Designing a minibinder against the LeuA allosteric domain

The target was the allosteric (dimerisation) domain-containing protein of the 2-isopropylmalate synthase LeuA type, from Chitinophagaceae. The sequence used may represent just one domain of it.

Target sequence: MKNSYLMHIDEQTTQGIPLEDISFLSSFKANLLEELLEEISVVEVTLSNPGSNEVAALIKVGAQSGEYTGYSVAIRWEAAIAKAFESIRYHIDLIANSPVKENIN

The starting binder, 93 residues long: SEKITEEELKNIGNPENRKKLRSLLIKAVKEGDKEAIKEIIQKILRLVEDPNADLMFALKGLFKIVGSEEPDEKEIEALATRAVNAFEKIMSQ

Folding the sequences together gives this model.
Amino acid sequence: MKNSYLMHIDEQTTQGIPLEDISFLSSFKANLLEELLEEISVVEVTLSNPGSNEVAALIKVGAQSGEYTGYSVAIRWEAAIAKAFESIRYHIDLIANSPVKENIN
Amino acid sequence: SEKITEEELKNIGNPENRKKLRSLLIKAVKEGDKEAIKEIIQKILRLVEDPNADLMFALKGLFKIVGSEEPDEKEIEALATRAVNAFEKIMSQ
Repeated sequence: MKNSYLMHIDEQTTQGIPLEDISFLSSFKANLLEELLEEISVVEVTLSNPGSNEVAALIKVGAQSGEYTGYSVAIRWEAAIAKAFESIRYHIDLIANSPVKENIN
Repeated sequence: SEKITEEELKNIGNPENRKKLRSLLIKAVKEGDKEAIKEIIQKILRLVEDPNADLMFALKGLFKIVGSEEPDEKEIEALATRAVNAFEKIMSQ
């Protein structure tokens, strides 16, 4: 897969998750954000231990419209990444579809 | 014989949709169609909010072997079956 953006991965967990696996999932999740964001230039993925057996995923996406940050904690690293990307998507969707601005049906 | 839709993927409990997805994955990998594999993976991962190791292994496997010079048809078929089964299991929850 060719990406039009630079991906930075910082894996800090004690689980030793292969960078290739983090990159695979994160690349596809970031590509899905290209449906909503123009000119993504950088995606930063940081995995850390917030305590116990959990994984925290911090995602930063730099795009033409600005910088977006997503954060999630989960038992499995795949879920932490997926949920962190979903939080970015949800925030963008909320801005685009603000219910206070238009309720005309 | 063309593309799989988001609606068909949402209804992956239907055996015809599972058969279609499996067939499209196998065809795309055998033909070296990297864009087709990428599109299918993106559609699946749009629908799966909590991917697990089994699904990721199968999808990553298919993505890595697409366009290989000497495709192992048994491996392609096994990975496609594994991907469809893992995806269906997640969606049934």

The site was largely helical. Target Phe24, Leu25, Phe28 and Leu32 formed a hydrophobic strip, accompanied by Met1 and Ala82 and by charged residues including Glu20, Asp21, Lys29, Glu35, Arg76, Glu78, Glu86 and Arg89. The binder faced it with helices 3 and 4 and the loop joining them. Each round tested a mutation in the current lead, the best design up to that point. All structures and binding effects here were model predictions, and experiments might show something different.

Round 1. K38E reversed a charge in binder helix 3, where Lys38 had rested against target Phe28. The calculation favored the mutation, and it entered the current lead. Glu38 kept the Phe28 contact, packed against target Met1 and formed a hydrogen bond to its backbone. A carboxylate can accept a hydrogen bond from a backbone nitrogen, which lysine cannot, so the gain probably came from engaging the start of the target chain.

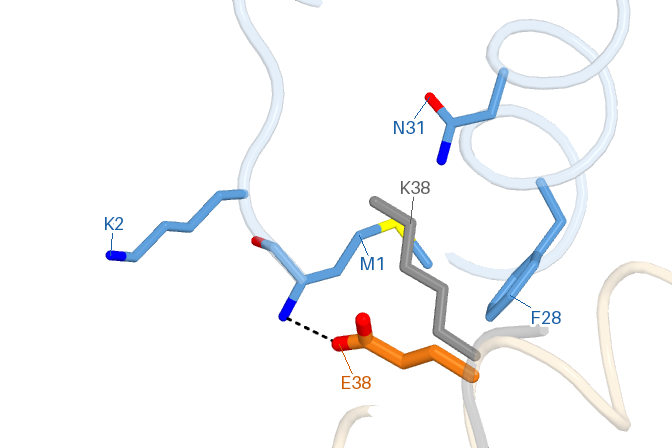
K38E near target Met1, Lys2, Phe28 and Asn31, with the old side chain in gray, the new one in orange and target residues in blue. Here and below, any dashes link polar atoms that lie close in one sampled model; the text follows the consensus of the predictions, so the two can differ.

Round 2. P51T altered the binder loop, where Pro51 had packed against target Leu25 and Ala82 and made a backbone hydrogen bond to Arg76. The modelled interaction got weaker, and proline stayed. Thr51 preserved the hydrogen bond and the Leu25 contact but touched Glu78 instead of Ala82. A short, branched side chain with a hydroxyl may have suited this partly nonpolar spot poorly.

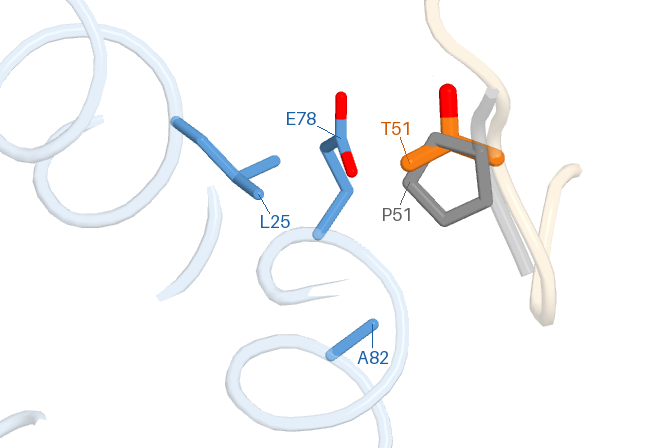
P51T with target Leu25, Glu78 and Ala82.

Round 3. Binder Glu49, also in the loop, had sat close to the like charge of target Glu86. E49L was favored by the calculation and joined K38E in the current lead. Leu49 packed against Glu86. Removing the repulsion between carboxylates was the likeliest benefit, perhaps helped by contact with the carbon portion of the target side chain.

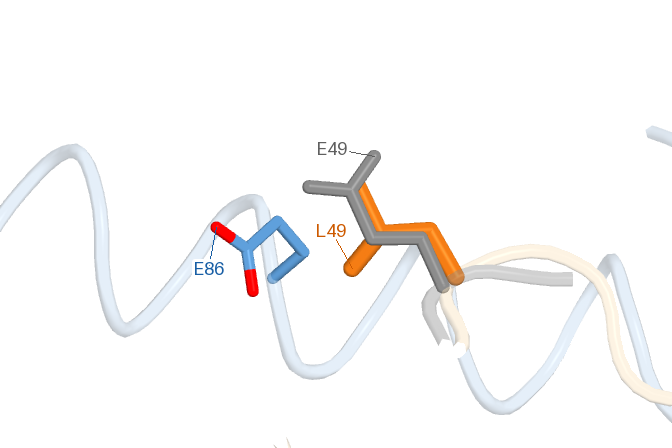
E49L beside target Glu86.

Round 4. A53E lengthened a residue in binder helix 4 that had only grazed target Glu78. The modelled interaction was essentially unchanged, so alanine was retained. Glu53 merely brushed target Arg76 and Glu78, while binder Lys60 picked up packing against target Glu20. At this fringe of the interface, the new charge apparently found neither a firm partner nor a serious conflict.

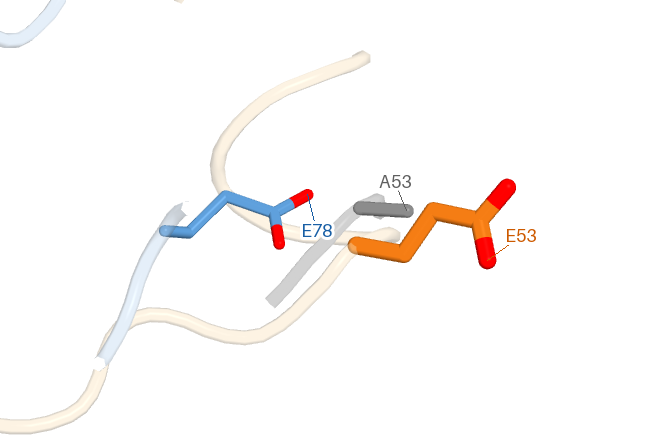
A53E near target Glu78.

Round 5. Binder Met56, in helix 4, had lain against target Phe24 and Leu25, and M56Y put an aromatic ring in its place. The calculation strongly disfavored this, and it was dropped. Tyr56 kept the old partners, reached target Asp21 and Trp77, and hydrogen-bonded to the Asp21 backbone. However, binder Pro51 lost its packing on Leu25 and Glu78 and its hydrogen bond to Arg76. The rigid ring probably shifted the neighboring loop, a reminder that a residue can add contacts of its own while spoiling the overall fit.

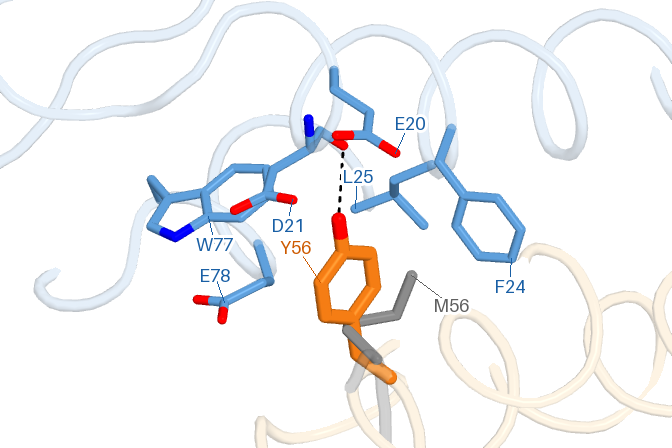
M56Y among target Glu20, Asp21, Phe24, Leu25, Trp77 and Glu78.

Round 6. D50I removed the charge from binder Asp50, a loop residue that had formed a salt bridge with target Arg76. The calculation showed no real preference, and the current lead stood. Ile50 packed against target Ala79 and Lys83, and binder Leu49 gained a backbone hydrogen bond to Lys29, while Pro51 lost touch with Leu25 and Glu78. The new contacts may have roughly repaid the losses, which suggested that the salt bridge was replaceable.

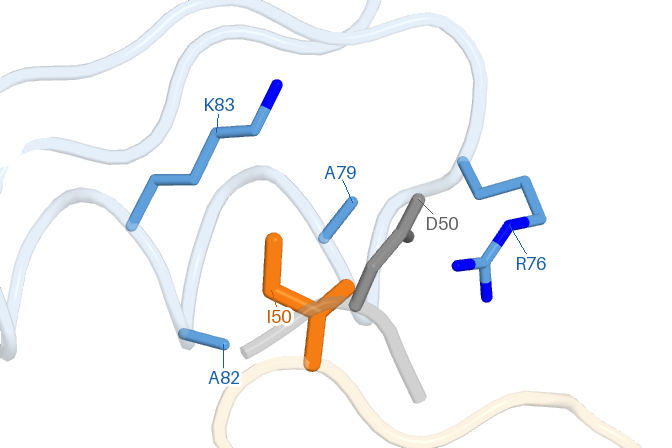
D50I with target Arg76, Ala79, Ala82 and Lys83.

Round 7. In binder helix 3, Arg46 had packed on target Leu32 and paired with Glu35, although it lay near the like charge of Arg89. With R46P the modelled interaction got much weaker, and arginine was kept. Pro46 retained only the Leu32 contact, and binder Pro51 slipped off target Leu25. Proline cannot form the salt bridge and also lacks the backbone NH that helices use for hydrogen bonding. Either could have outweighed the relief from repulsion, and this mutation could not separate them.

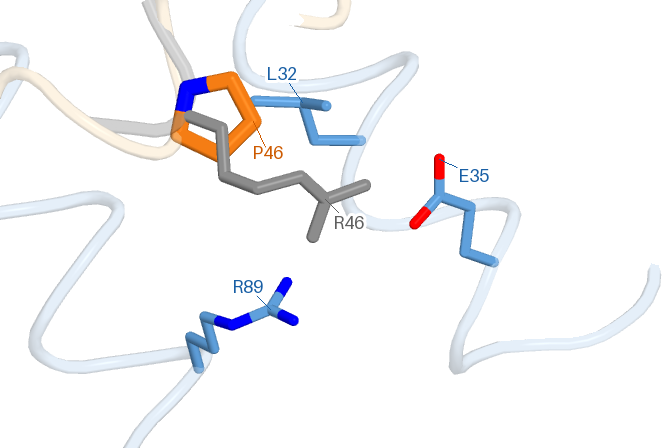
R46P with target Leu32, Glu35 and Arg89.

Round 8. M56W placed a still larger ring where binder Met56 met target Phe24 and Leu25. It was heavily disfavored by the calculation and discarded. Trp56 held those contacts and added Glu78, but binder Pro51 came away from target Leu25, Glu78 and Ala82. Since tyrosine had also disturbed Pro51, this space seemed to need a slim, flexible side chain such as methionine.

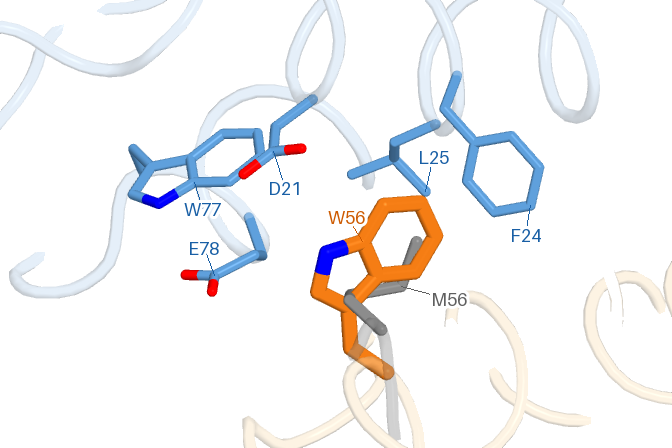
M56W among target Asp21, Phe24, Leu25, Trp77 and Glu78.

Round 9. F57R changed a residue in binder helix 4 that had made no consistent contact with the target. The modelled interaction got stronger, and the current lead became K38E+E49L+F57R. Arg57 had no lasting target partner either, so the contacts did not explain the gain. An effect on the binder's own structure, or longer-range attraction to acidic target residues, remained only a possibility.

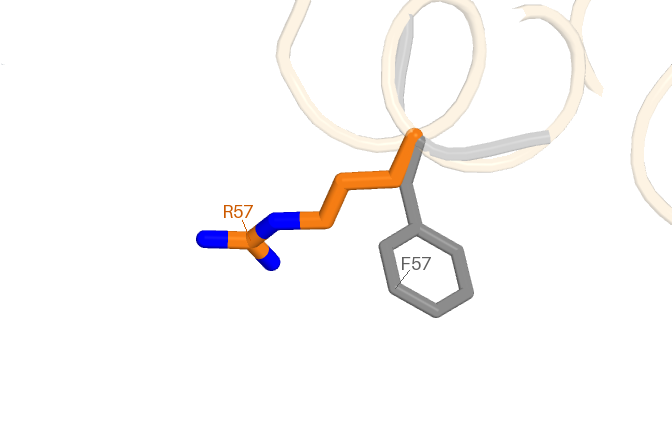
F57R, with no target residue close enough to be drawn.

Round 10. Binder Phe63, in helix 4, had packed against target Met1, Phe24 and Phe28, and F63Y added a hydroxyl to its ring. The calculation rated the design about level with the current lead, which kept phenylalanine. Tyr63 touched only Phe24, and binder Glu38 lost its packing and hydrogen bond with Met1. These losses had surprisingly little effect, which cautioned against treating the Met1 contacts as essential.

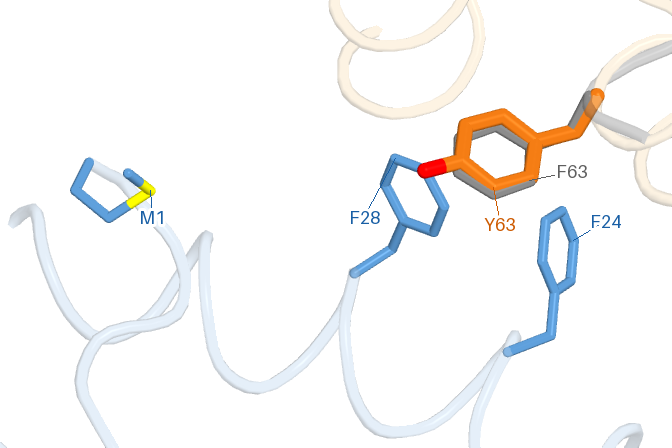
F63Y with target Met1, Phe24 and Phe28.

Round 11. K64N shortened and neutralized binder Lys64, which had formed a salt bridge from helix 4 to target Glu20. The modelled interaction hardly moved, and the mutation was not adopted. Asn64 made no persistent contact with the target. Exposed salt bridges often contribute little because water solvates the separated charges well, and that may have applied here.

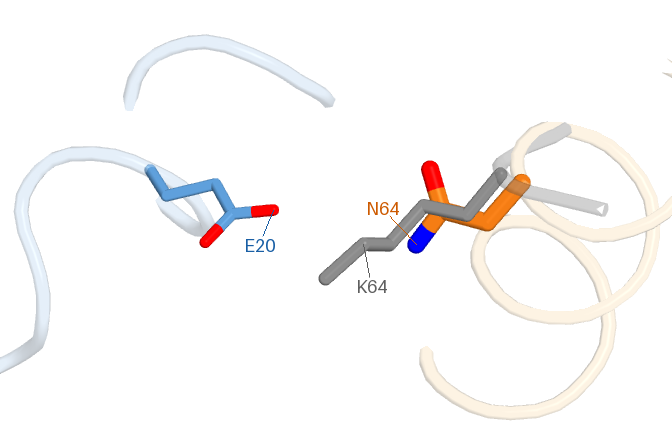
K64N near target Glu20.

Round 12. K64M replaced the same binder lysine, the partner of target Glu20, with a long nonpolar side chain. Again the calculation was indifferent, and Lys64 remained. Met64 also failed to settle against the target. With both polar and nonpolar replacements tolerated, this salt bridge appeared dispensable.

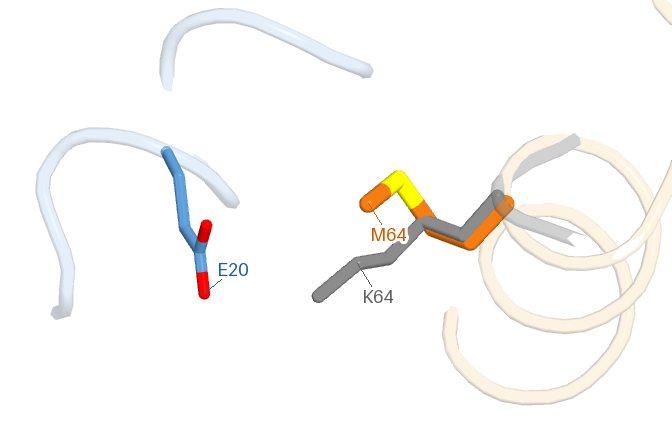
K64M near target Glu20.

Round 13. By this stage binder Pro51 packed against target Glu78 and Ala82 and still made its backbone hydrogen bond to Arg76. P51M left the modelled interaction about as strong as before and was not carried forward. Met51 kept the hydrogen bond and packed on Leu25 and Glu78, while binder Met56 moved from Leu25 toward Asp21 and Trp77. Threonine had reached the same partners yet fared worse, so the difference may have lain in methionine's more hydrophobic, unbranched side chain. The proline ring itself did not seem required.

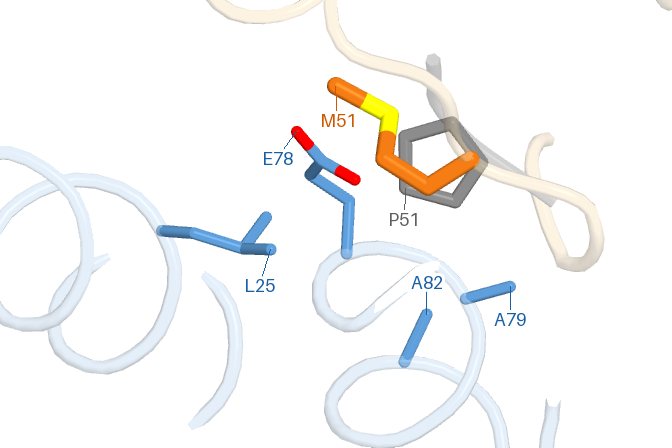
P51M with target Leu25, Glu78, Ala79 and Ala82.

Round 14. Q42F introduced an aromatic ring into binder helix 3, where Gln42 had leaned on target Phe28 and Leu32. It was neither favored nor disfavored by the calculation, so glutamine stayed. Phe42 maintained that packing and extended to Asn31. There was evidently room for a ring, but glutamine may already have covered the useful surface.

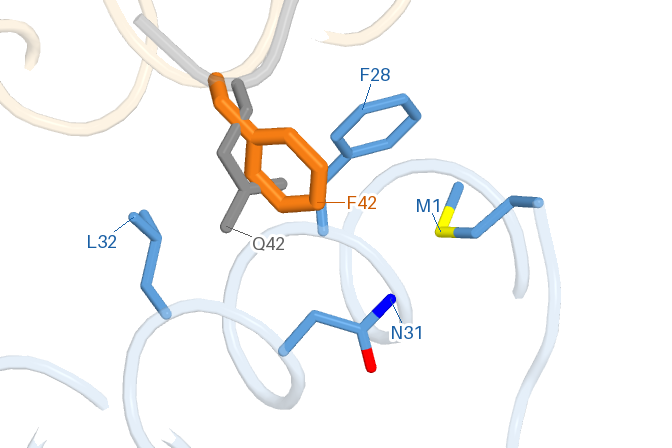
Q42F with target Met1, Phe28, Asn31 and Leu32.

Round 15. A53V added branching at binder Ala53, which had made only glancing contact with target Glu78. The calculation disfavored it, and the current lead was unchanged. Val53 scarcely reached target Arg76 and Glu78, and binder Glu38 lost its contacts with Met1. That loss had been tolerated with F63Y, so it was an incomplete explanation. Because the larger glutamate had been accepted here, valine's poorer fit to a helical backbone was a more plausible cause than size.

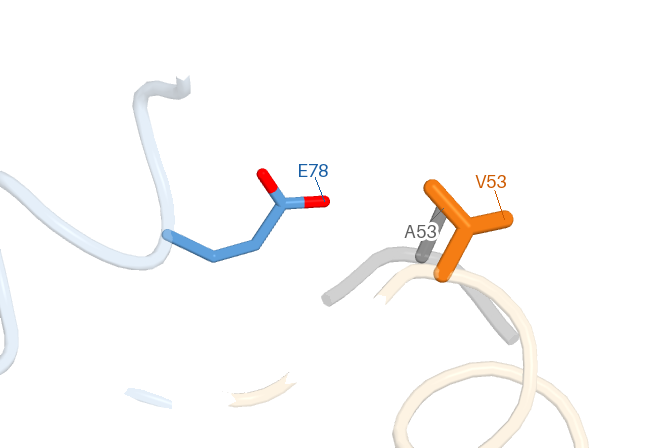
A53V near target Glu78.

Round 16. Binder Leu45, in helix 3, had packed on target Phe28 and made a backbone hydrogen bond to Lys29. L45F made the modelled interaction weaker and was set aside. Phe45 preserved both interactions and also reached Phe24 and Leu25, so no missing contact accounted for the result. The ring may have crowded a strip that other binder side chains already covered.

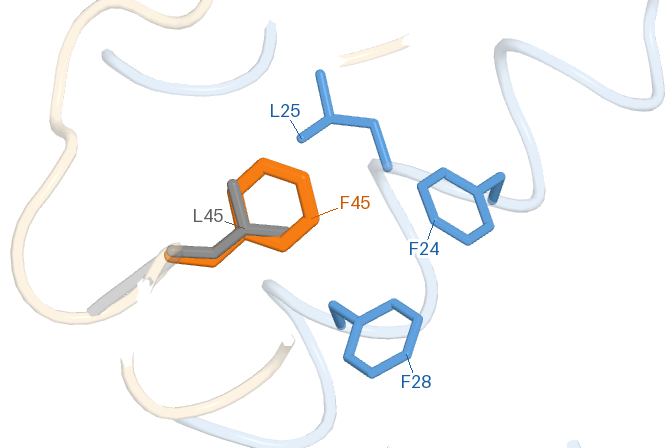
L45F against target Phe24, Leu25 and Phe28.

Round 17. D50E lengthened binder Asp50, the salt-bridge partner of target Arg76, by one methylene group. The calculation found little difference, and aspartate was retained. Glu50 kept the salt bridge and added packing on target Lys83. Together with the isoleucine result, this suggested a permissive loop position where extra contact brought no clear advantage.

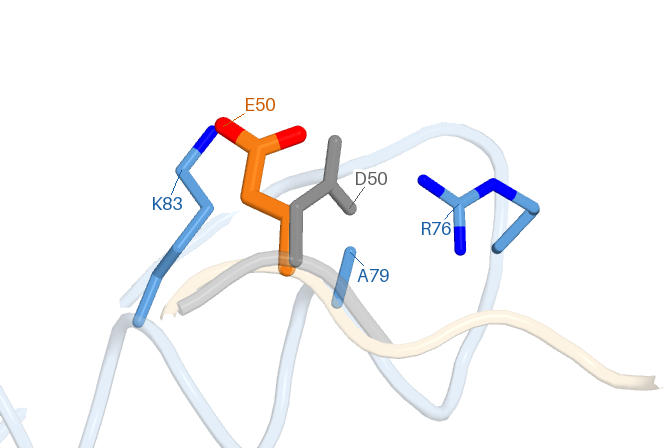
D50E with target Arg76, Ala79 and Lys83.

The best design overall was K38E+E49L+F57R. The calculation favored it over the starting binder by a large margin, and its interface was predicted with confidence.

Final sequence: SEKITEEELKNIGNPENRKKLRSLLIKAVKEGDKEAIEEIIQKILRLVLDPNADLMRALKGLFKIVGSEEPDEKEIEALATRAVNAFEKIMSQ

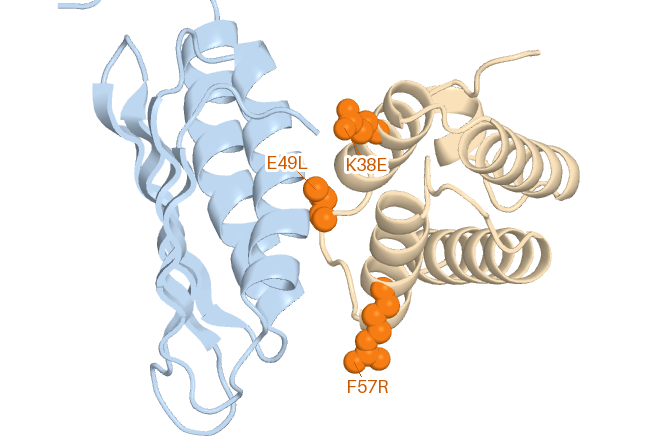
The whole final complex, with the target in pale blue, the binder in pale orange and side chains that differ from the start as orange spheres.

For this target, the predictions favored close, uncrowded coverage of Phe24, Leu25 and Phe28. Binder Ile41, Leu45, Met56, Leu59 and Phe63 supplied that hydrophobic core, although positions 41 and 59 were never varied. Position 56 did best with flexible methionine and position 45 with leucine, while position 63 accepted either phenylalanine or tyrosine. Backbone hydrogen bonds from binder Leu45 and Val48 to target Lys29, and from Pro51 to Arg76, completed the fit, with proline or methionine suiting position 51.

Around the core, the predictions favored glutamate at binder position 38 beside target Met1, leucine rather than a negative charge at 49 near Glu86, and arginine over proline at 46 opposite Glu35. Arginine was also preferred at 57, for reasons that remained unclear. Binder Lys60 paired with target Glu20 and Asp21 but went untested, and positions 42, 50 and 64 tolerated varied chemistry. The changes to avoid, according to the calculation, were above all large aromatic rings at 56 and proline at 46, followed by phenylalanine at 45, threonine at 51 and valine at 53.